# Design review: a minibinder against ribonuclease VapC

The target is ribonuclease VapC from Pseudomonadota.

Target sequence: MPSLDTNVLVRWLVADDATQADRVLALLAQAQRRGEPLWVPVTVVLELEWVLRSRYGYRRAQILMALDALLQTRELAWQHEAAVEEALWRCRRDEAPDFADCLHLALAAQAGQTPWWTFDRRAARADPARWLAAPSTDDA

Starting binder sequence: SRRLRRLRAKIVILFLNAKNIEELREAFEESIEEIEEEGSEEMEEELELAEEMFSEMIEIMEEMQ

Structure prediction before any mutation:
């Protein structure tokens, strides 16, 4: 199963280079014909969100809609798909932290590696996130 | 379905490439025409999906102004 980097997805979504966008469309068509999807590492999901926000100036709602649509694209296979789906769900809740924190938390929860310690007070409001408080000195 | 998933991705790409609300509304109208012309067995579901997504997208763009 072949895999993709972030810029392949960017060219498809943003189409700011027509030649490269056409090459991505051809790759997706080939994946469809062969019945073999293109694999997306979870680190690419994280980078894609950052690139769309920081380089292209898309707002949170635009980016979340794009990620959700990509998750439903049959030509793509996702590393830790359930965690990415959970991250999108968490990220749409009121007062949610940024997508990166939602994804880190979802990955930790699904791996059973909890609590997820954070200095982000918004993120710490939802299980299994926990605010990292000052340590107790009464039992040193 | 496969057809609905493909349509969803196409609509998002149109949204990300629209410069303003006018372009987004034009993309919506073209999408509706294409779905009706194709006339697949899933046409009603495709029309409903397009209406829901473009309505949400238009609201997002209006808040950006």
């Amino acid at each position: 199963m072949p895999s993709l980097d972030t810029n392949v997805l960017v060219r498809w979504l943003v189409a700011d280079d027509a030649t490269q966008a056409d090459r991505v469309l051809a790759l997706l068509a080939q994946a469809q014909r062969r019945g073999e999807p293109l694999w997306v590492p979870v680190t690419v999901v994280l980078e894609l969100e950052w690139v769309l926000r920081s380089r292209y100036g898309y707002r949170r709602a635009q980016i979340l809609m794009a990620l959700d649509a990509l998750l439903q694209t049959r030509e793509l296979a996702w590393q830790h798909e359930a965690a990415v789906e959970e991250a999108l769900w968490r990220c749409r809740r009121d007062e949610a932290p940024d997508f990166a924190d939602c994804l880190h938390l979802a990955l930790a929860a699904q791996a059973g590696q909890t609590p997820w310690w954070t200095f982000d007070r918004r993120a710490a409001r939802a299980d299994p996130a926990r605010w990292l408080a000052a340590p107790s000195t009464d039992d040193a | 379905s496969r057809r609905l998933r493909r349509l969803r991705a196409k609509i998002v790409i149109l949204f990300l490439n629209a410069k303003n609300i006018e372009e987004l509304r034009e993309a919506f109208e073209e999408s509706i025409e294409e779905i009706e012309e194709e006339g697949s067995e899933e046409m009603e579901e495709e029309l409903e999906l397009a209406e829901e997504m473009f309505s949400e997208m238009i609201e997002i763009m209006e808040e950006m102004q």

All structures and binding outcomes described here come from computation, not from measurement.

## 1. R8L+A9F+L16P

R8L+A9F+L16P is predicted to be deleterious, so the starting design remains the parent. In the parent's first helix, R8 hydrogen bonds to target Q72, A9 rests against target W12, and L16 contacts target L13 and Y58, with a backbone hydrogen bond to the latter. The mutant cannot be placed reliably on the target. Proline may distort the helix near that backbone bond, but its effect cannot be separated from those of the other substitutions.

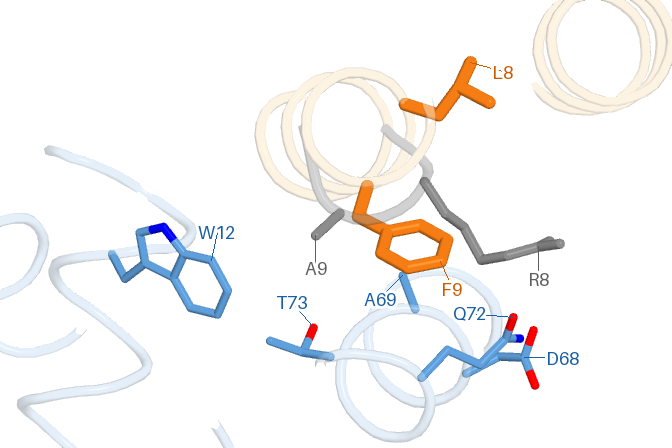
A9F and R8L are overlaid on the parent's pose near target W12, A69 and Q72, with old side chains in gray, new ones in orange and target residues in blue. Throughout, dashed lines are the polar contacts of just the one model drawn; only those that persist from model to model count as bonds in the text.

## 2. R6F+V12E+L16Y

The calculation disfavors R6F+V12E+L16Y. Phenylalanine cannot reproduce the hydrogen bond from binder R6 to target Q32, and V12E puts a charge where valine meets the nonpolar target residues M65, A66 and A69. Burying a carboxylate there is probably costly, and tyrosine may crowd the site of binder L16. With no dependable model of the mutant complex, these explanations remain inferences.

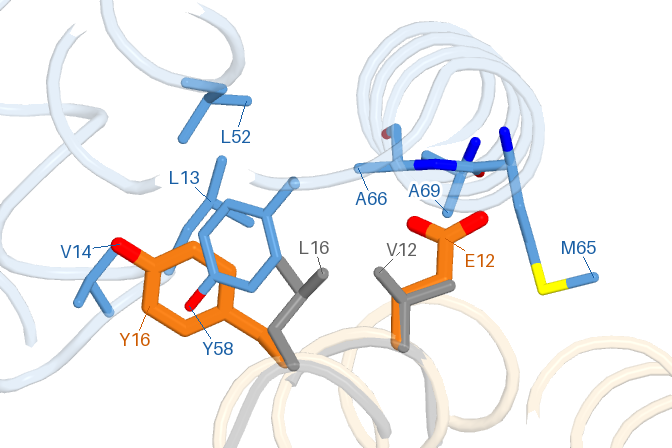
L16Y and V12E are superimposed on the parent's pose beside target L13, Y58, M65, A66 and A69.

## 3. R2F+F15R+L16F

Predicted affinity decreases with R2F+F15R+L16F. In the parent, R2 lies against target R74, while F15 covers target Q62 and M65. Arginine is plausibly a poor replacement for an aromatic ring beside methionine, and phenylalanine at binder position 16 may fit less well than leucine. The mutant's binding geometry is uncertain, so neither idea can be checked.

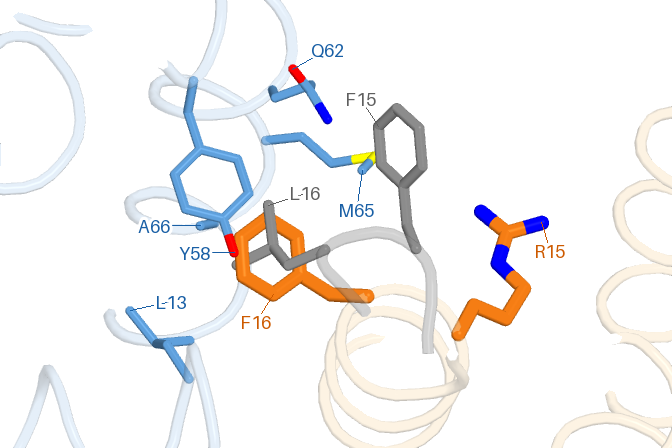
L16F and F15R are shown with target L13, Y58, Q62 and M65.

## 4. F15N+M57W+M64A

F15N+M57W+M64A is expected to hurt. Binder F15 and M57 converge on target M65 from the first and third helices, and binder M64 lies along target R59 and Q62. The mutant shrinks two of these side chains and enlarges the other, which could disrupt the hydrophobic cover over this patch. It yields no trustworthy pose to show which change matters.

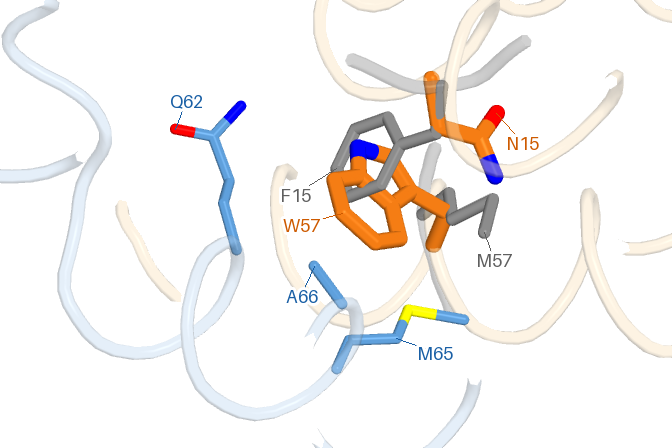
M57W and F15N appear beside target Q62, M65 and A66.

## 5. R2I+R5D+E56M

R2I+R5D+E56M is predicted to be neutral and is not carried forward. Binder R5 hydrogen bonds to the backbone of target Q72, whereas D5 forms a salt bridge with target R74. Meanwhile, binder I2 only grazes R74, which R2 contacted more fully, and binder M56 touches target M65 just as E56 did. The new charge pair may be offsetting the lost contacts.

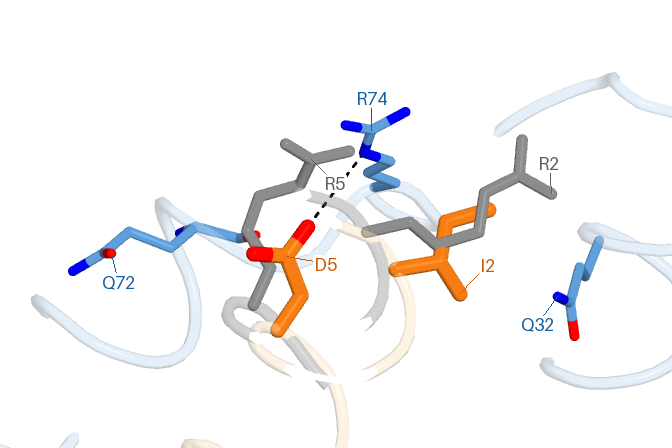
R5D and R2I are drawn with target Q32, Q72 and R74.

## 6. E42D

Predicted affinity is essentially unchanged by E42D, and the parent is retained. Position 42 lies in a binder loop, where neither residue makes lasting contact with the target. Shortening a side chain there while preserving its charge presumably leaves the interface undisturbed.

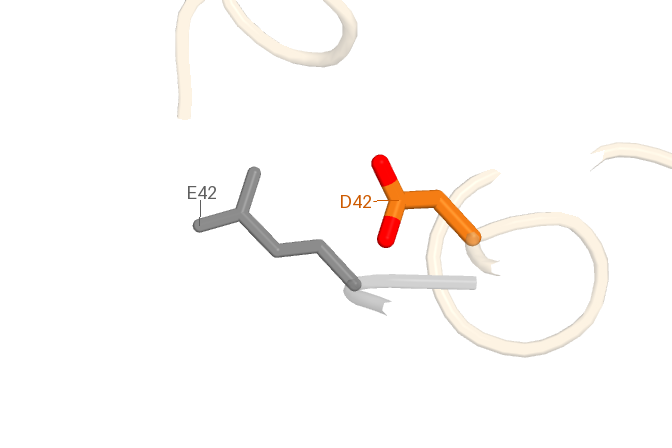
E42D is shown with no target residue close enough to draw.

## 7. M64E

M64E comes out neutral in the calculation and is not adopted. It replaces the third-helix methionine that leans on target R59 and Q62. Glutamate could in principle pair with R59, but the mutant's placement is too uncertain to establish a salt bridge. The result offers only tentative evidence that this position tolerates change.

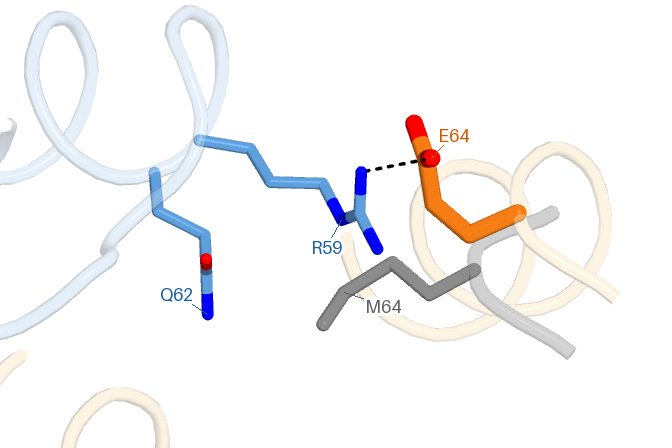
M64E is shown next to target R59 and Q62.

## 8. R8M+E56V+M64Q

R8M+E56V+M64Q is expected to reduce affinity. It removes the binder arginine that hydrogen bonds to target Q72 and alters the third-helix residues facing target M65, R59 and Q62. Valine's low helix propensity may contribute, but no reliable bound structure emerges, and the cause stays unresolved.

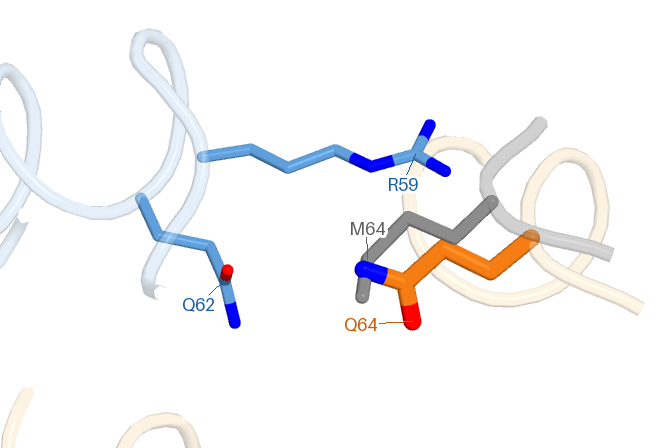
M64Q is laid onto the parent's pose near target R59 and Q62.

## 9. A9M

A9M is expected to enhance affinity greatly, and this mutant becomes the parent. Alanine at this first-helix position reaches only target W12. Methionine keeps that contact and extends to target A69 and L70, suggesting that its long, flexible side chain fills a hydrophobic recess that alanine leaves open. Because it is the only substitution, the gain can be assigned to it.

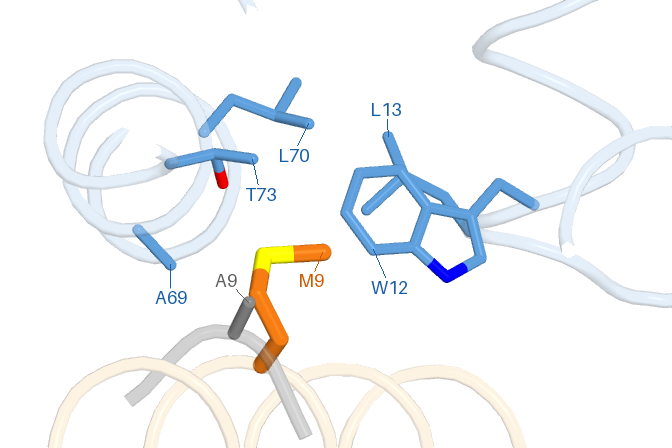
A9M is shown among target W12, L13, A69, L70 and T73.

## 10. R5D+R6K+R8A

The calculation favors R5D+R6K+R8A, and all three substitutions join M9 in the parent. In the A9M background, binder R5 sits close to the like-charged target R74. D5 turns that encounter into a salt bridge while still touching target Q72. Binder K6 preserves the hydrogen bond to target Q32, whereas A8 gives up the one to Q72 and only brushes target A69. Binder R2 also gains a salt bridge to target E75, though it now lies against the positive R74.

Better charge matching at position 5 is a likely contributor. It is not isolated, however, and R5D was also part of the neutral mutant 5, so its benefit may depend on the accompanying residues.

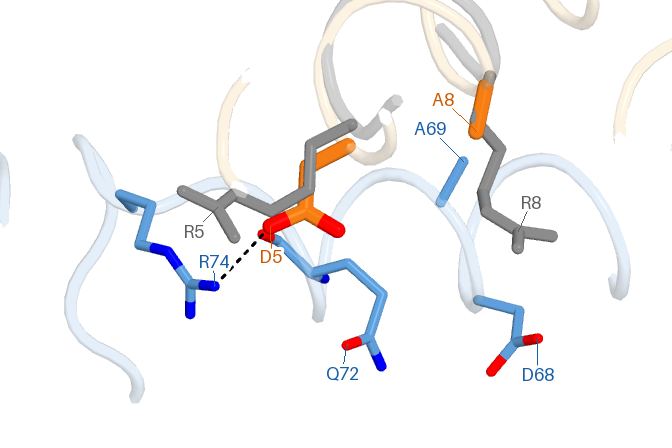
R5D and R8A appear with target D68, A69, Q72 and R74.

## 11. S31I

S31I makes no appreciable difference to predicted affinity and is left out. Neither serine nor isoleucine at this site in the binder's second helix engages the target consistently, so the added hydrophobic surface apparently has nothing to bind.

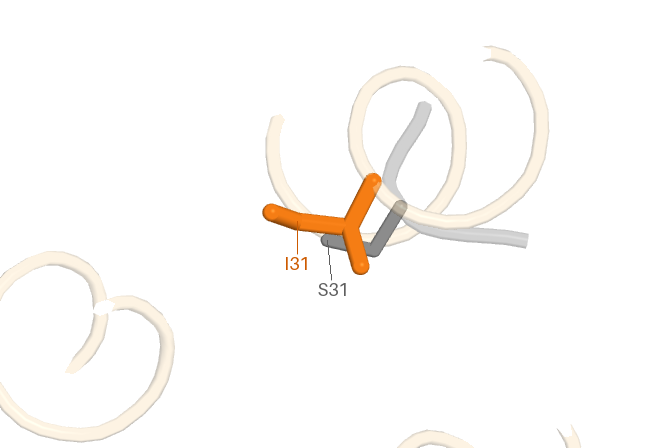
S31I is pictured without target residues, as none lies near enough.

## 12. S1R+M9L+E59K

S1R+M9L+E59K is disfavored by the calculation, and the parent stands. Binder L9 reaches the same target residues as M9: W12, A69 and L70. Binder R1 and K59 make no persistent contact, and the hydrogen bond from binder K6 to target Q32 disappears. Branched leucine may fill the recess less well, or the added positive charge may be unfavorable, but the contacts do not settle the matter.

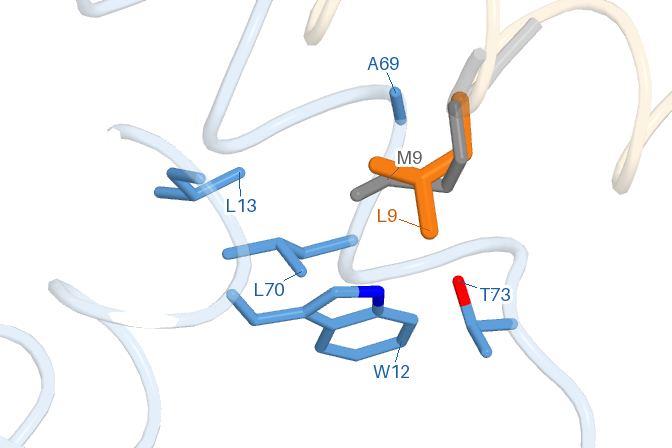
M9L is drawn with target W12, L13, A69, L70 and T73.

## 13. R2S+F15L+N17R

R2S+F15L+N17R is predicted to be deleterious. Binder S2 loses the salt bridge to target E75, and L15 keeps target M65 but no longer reaches Q62. Binder N17 hydrogen bonds to the backbone of target L13 and V14, whereas R17 bonds to that of target W12. Elsewhere, binder K6 releases target Q32, while binder V12, M53 and M57 gain contacts around target M65 and Q62. That repacking seems insufficient to compensate, though no single substitution can be blamed.

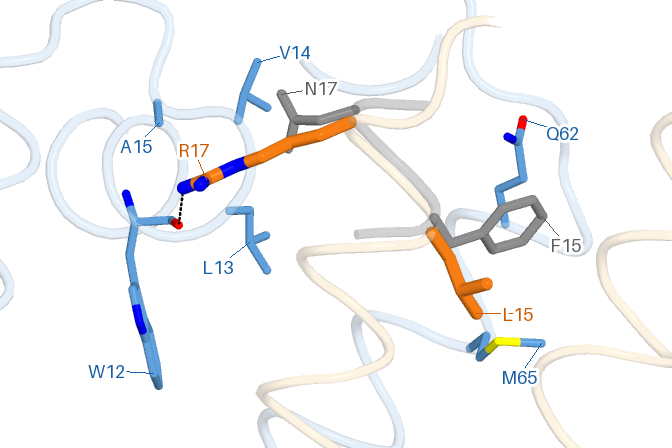
N17R and F15L are shown beside target W12, L13, V14, Q62 and M65.

## 14. L4I+D5R+M64Q

Predicted affinity decreases sharply with L4I+D5R+M64Q. Binder position 4 stays out of the interface, and Q64 touches target R59 as M64 does. D5R, in contrast, replaces the salt bridge to target R74 with a close approach of positive charges. Binder R2 also stops resting on R74, and hydrogen bonds from binder K6 and N17 to target Q32 and V14 are lost. The charge reversal is the most plausible cause, in line with mutant 10, although it is not tested alone.

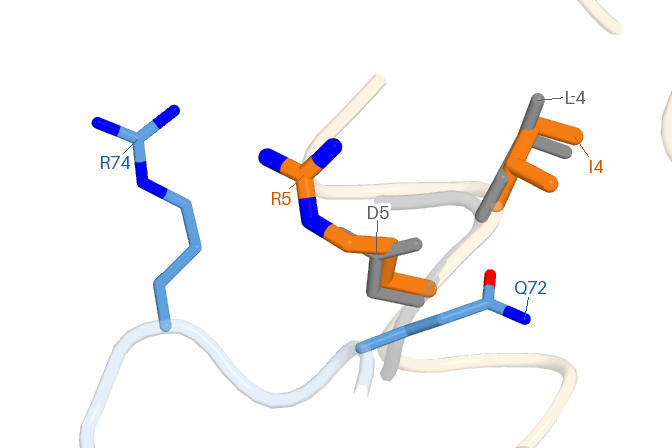
D5R and L4I are shown with target Q72 and R74.

## 15. R2Y+M9F+F15L

The calculation strongly disfavors R2Y+M9F+F15L. Binder Y2 hydrogen bonds to target Q32 and E75, and F9 adds target L13 to the contacts that methionine makes. However, binder I13 loses target W12, L15 scarcely reaches target M65, and the bonds from K6 and N17 to target Q32 and V14 disappear. Binder V12 and M57 pick up target M65 and Q62, respectively.

A rigid ring at position 9 may displace its neighbors, and leucine may be too small at position 15, as mutant 13 also suggests. Touching more residues need not mean fitting better.

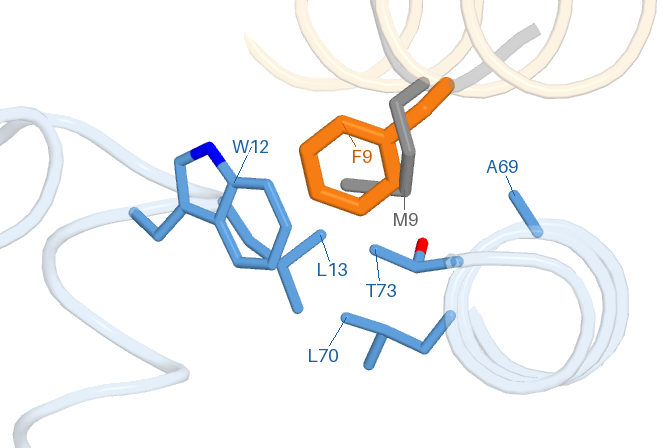
M9F appears among target W12, L13, A69, L70 and T73.

## 16. R2Y+I11L+N17S

R2Y+I11L+N17S is predicted to be beneficial and becomes the parent. Binder Y2 lies against target Q32, R74 and E75 and hydrogen bonds to E75, without bringing a positive charge next to R74. Binder L11, like I11, makes no stable target contact, and S17 gives up asparagine's bonds to the target backbone. Binder V12 gains target M65 and binder M64 gains target Q62, while the bond from K6 to target Q32 is lost.

Tyrosine offers the most direct explanation, but it is not isolated. Its presence here suggests that the large loss in mutant 15 arises from M9F, F15L or both.

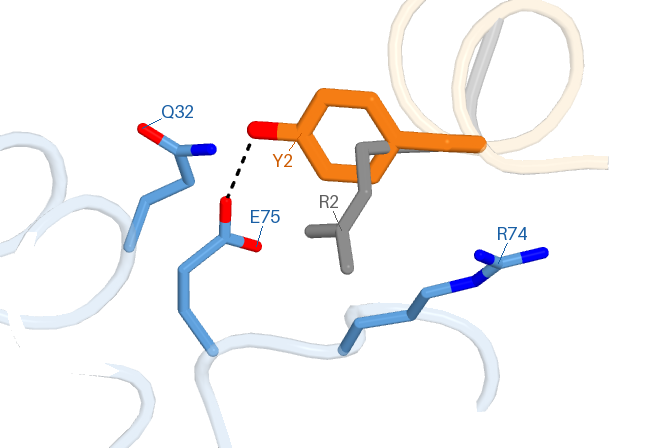
R2Y is drawn with target Q32, R74 and E75.

## What the predictions favor against VapC

Mutant 16 is the best design overall. It carries R2Y+R5D+R6K+R8A+A9M+I11L+N17S, has a confidently modelled interface, and is predicted to bind far better than the starting design.

Final binder sequence: SYRLDKLAMKLVILFLSAKNIEELREAFEESIEEIEEEGSEEMEEELELAEEMFSEMIEIMEEMQ

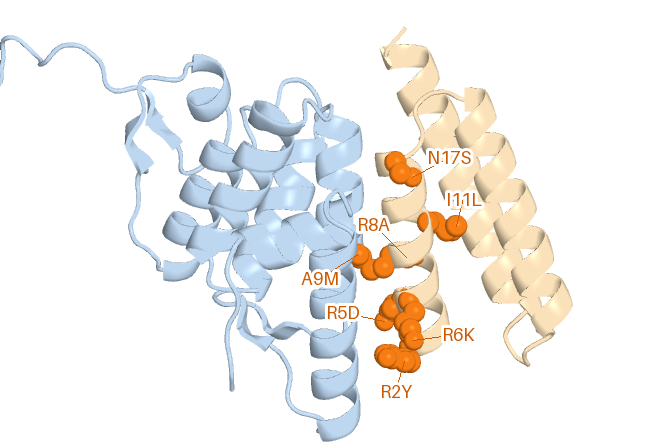
The whole final complex is shown with the target in pale blue, the binder in pale orange and the side chains that differ from the start as orange spheres.

The predictions favor a hydrophobic face on the binder's first helix. The clearest preference is for methionine at position 9, reaching target W12, A69 and L70. Around it, binder V12 meets target M65 and A66, I13 meets target W12 and L13, F15 covers target Q62 and M65, and L16 contacts target L13 and Y58. From the third helix, binder E56, M57, I60 and M64 extend the interface over target R59, A61, Q62 and M65.

Near target R74 and E75, the favored combination is aspartate at binder position 5 and an uncharged, hydrogen-bonding tyrosine at position 2. The hydrogen bonds from binder positions 6, 8 and 17 appear dispensable, since the best design lacks them, and the substitutions tried at positions 31 and 42 are neutral.

The calculations argue against arginine at binder position 5, leucine or phenylalanine at 9, a charge at 12, loss of the aromatic ring at 15, and proline or aromatic residues at 16. Each of these warnings comes from mutants with several substitutions, so they are less certain than the preference for M9 over alanine.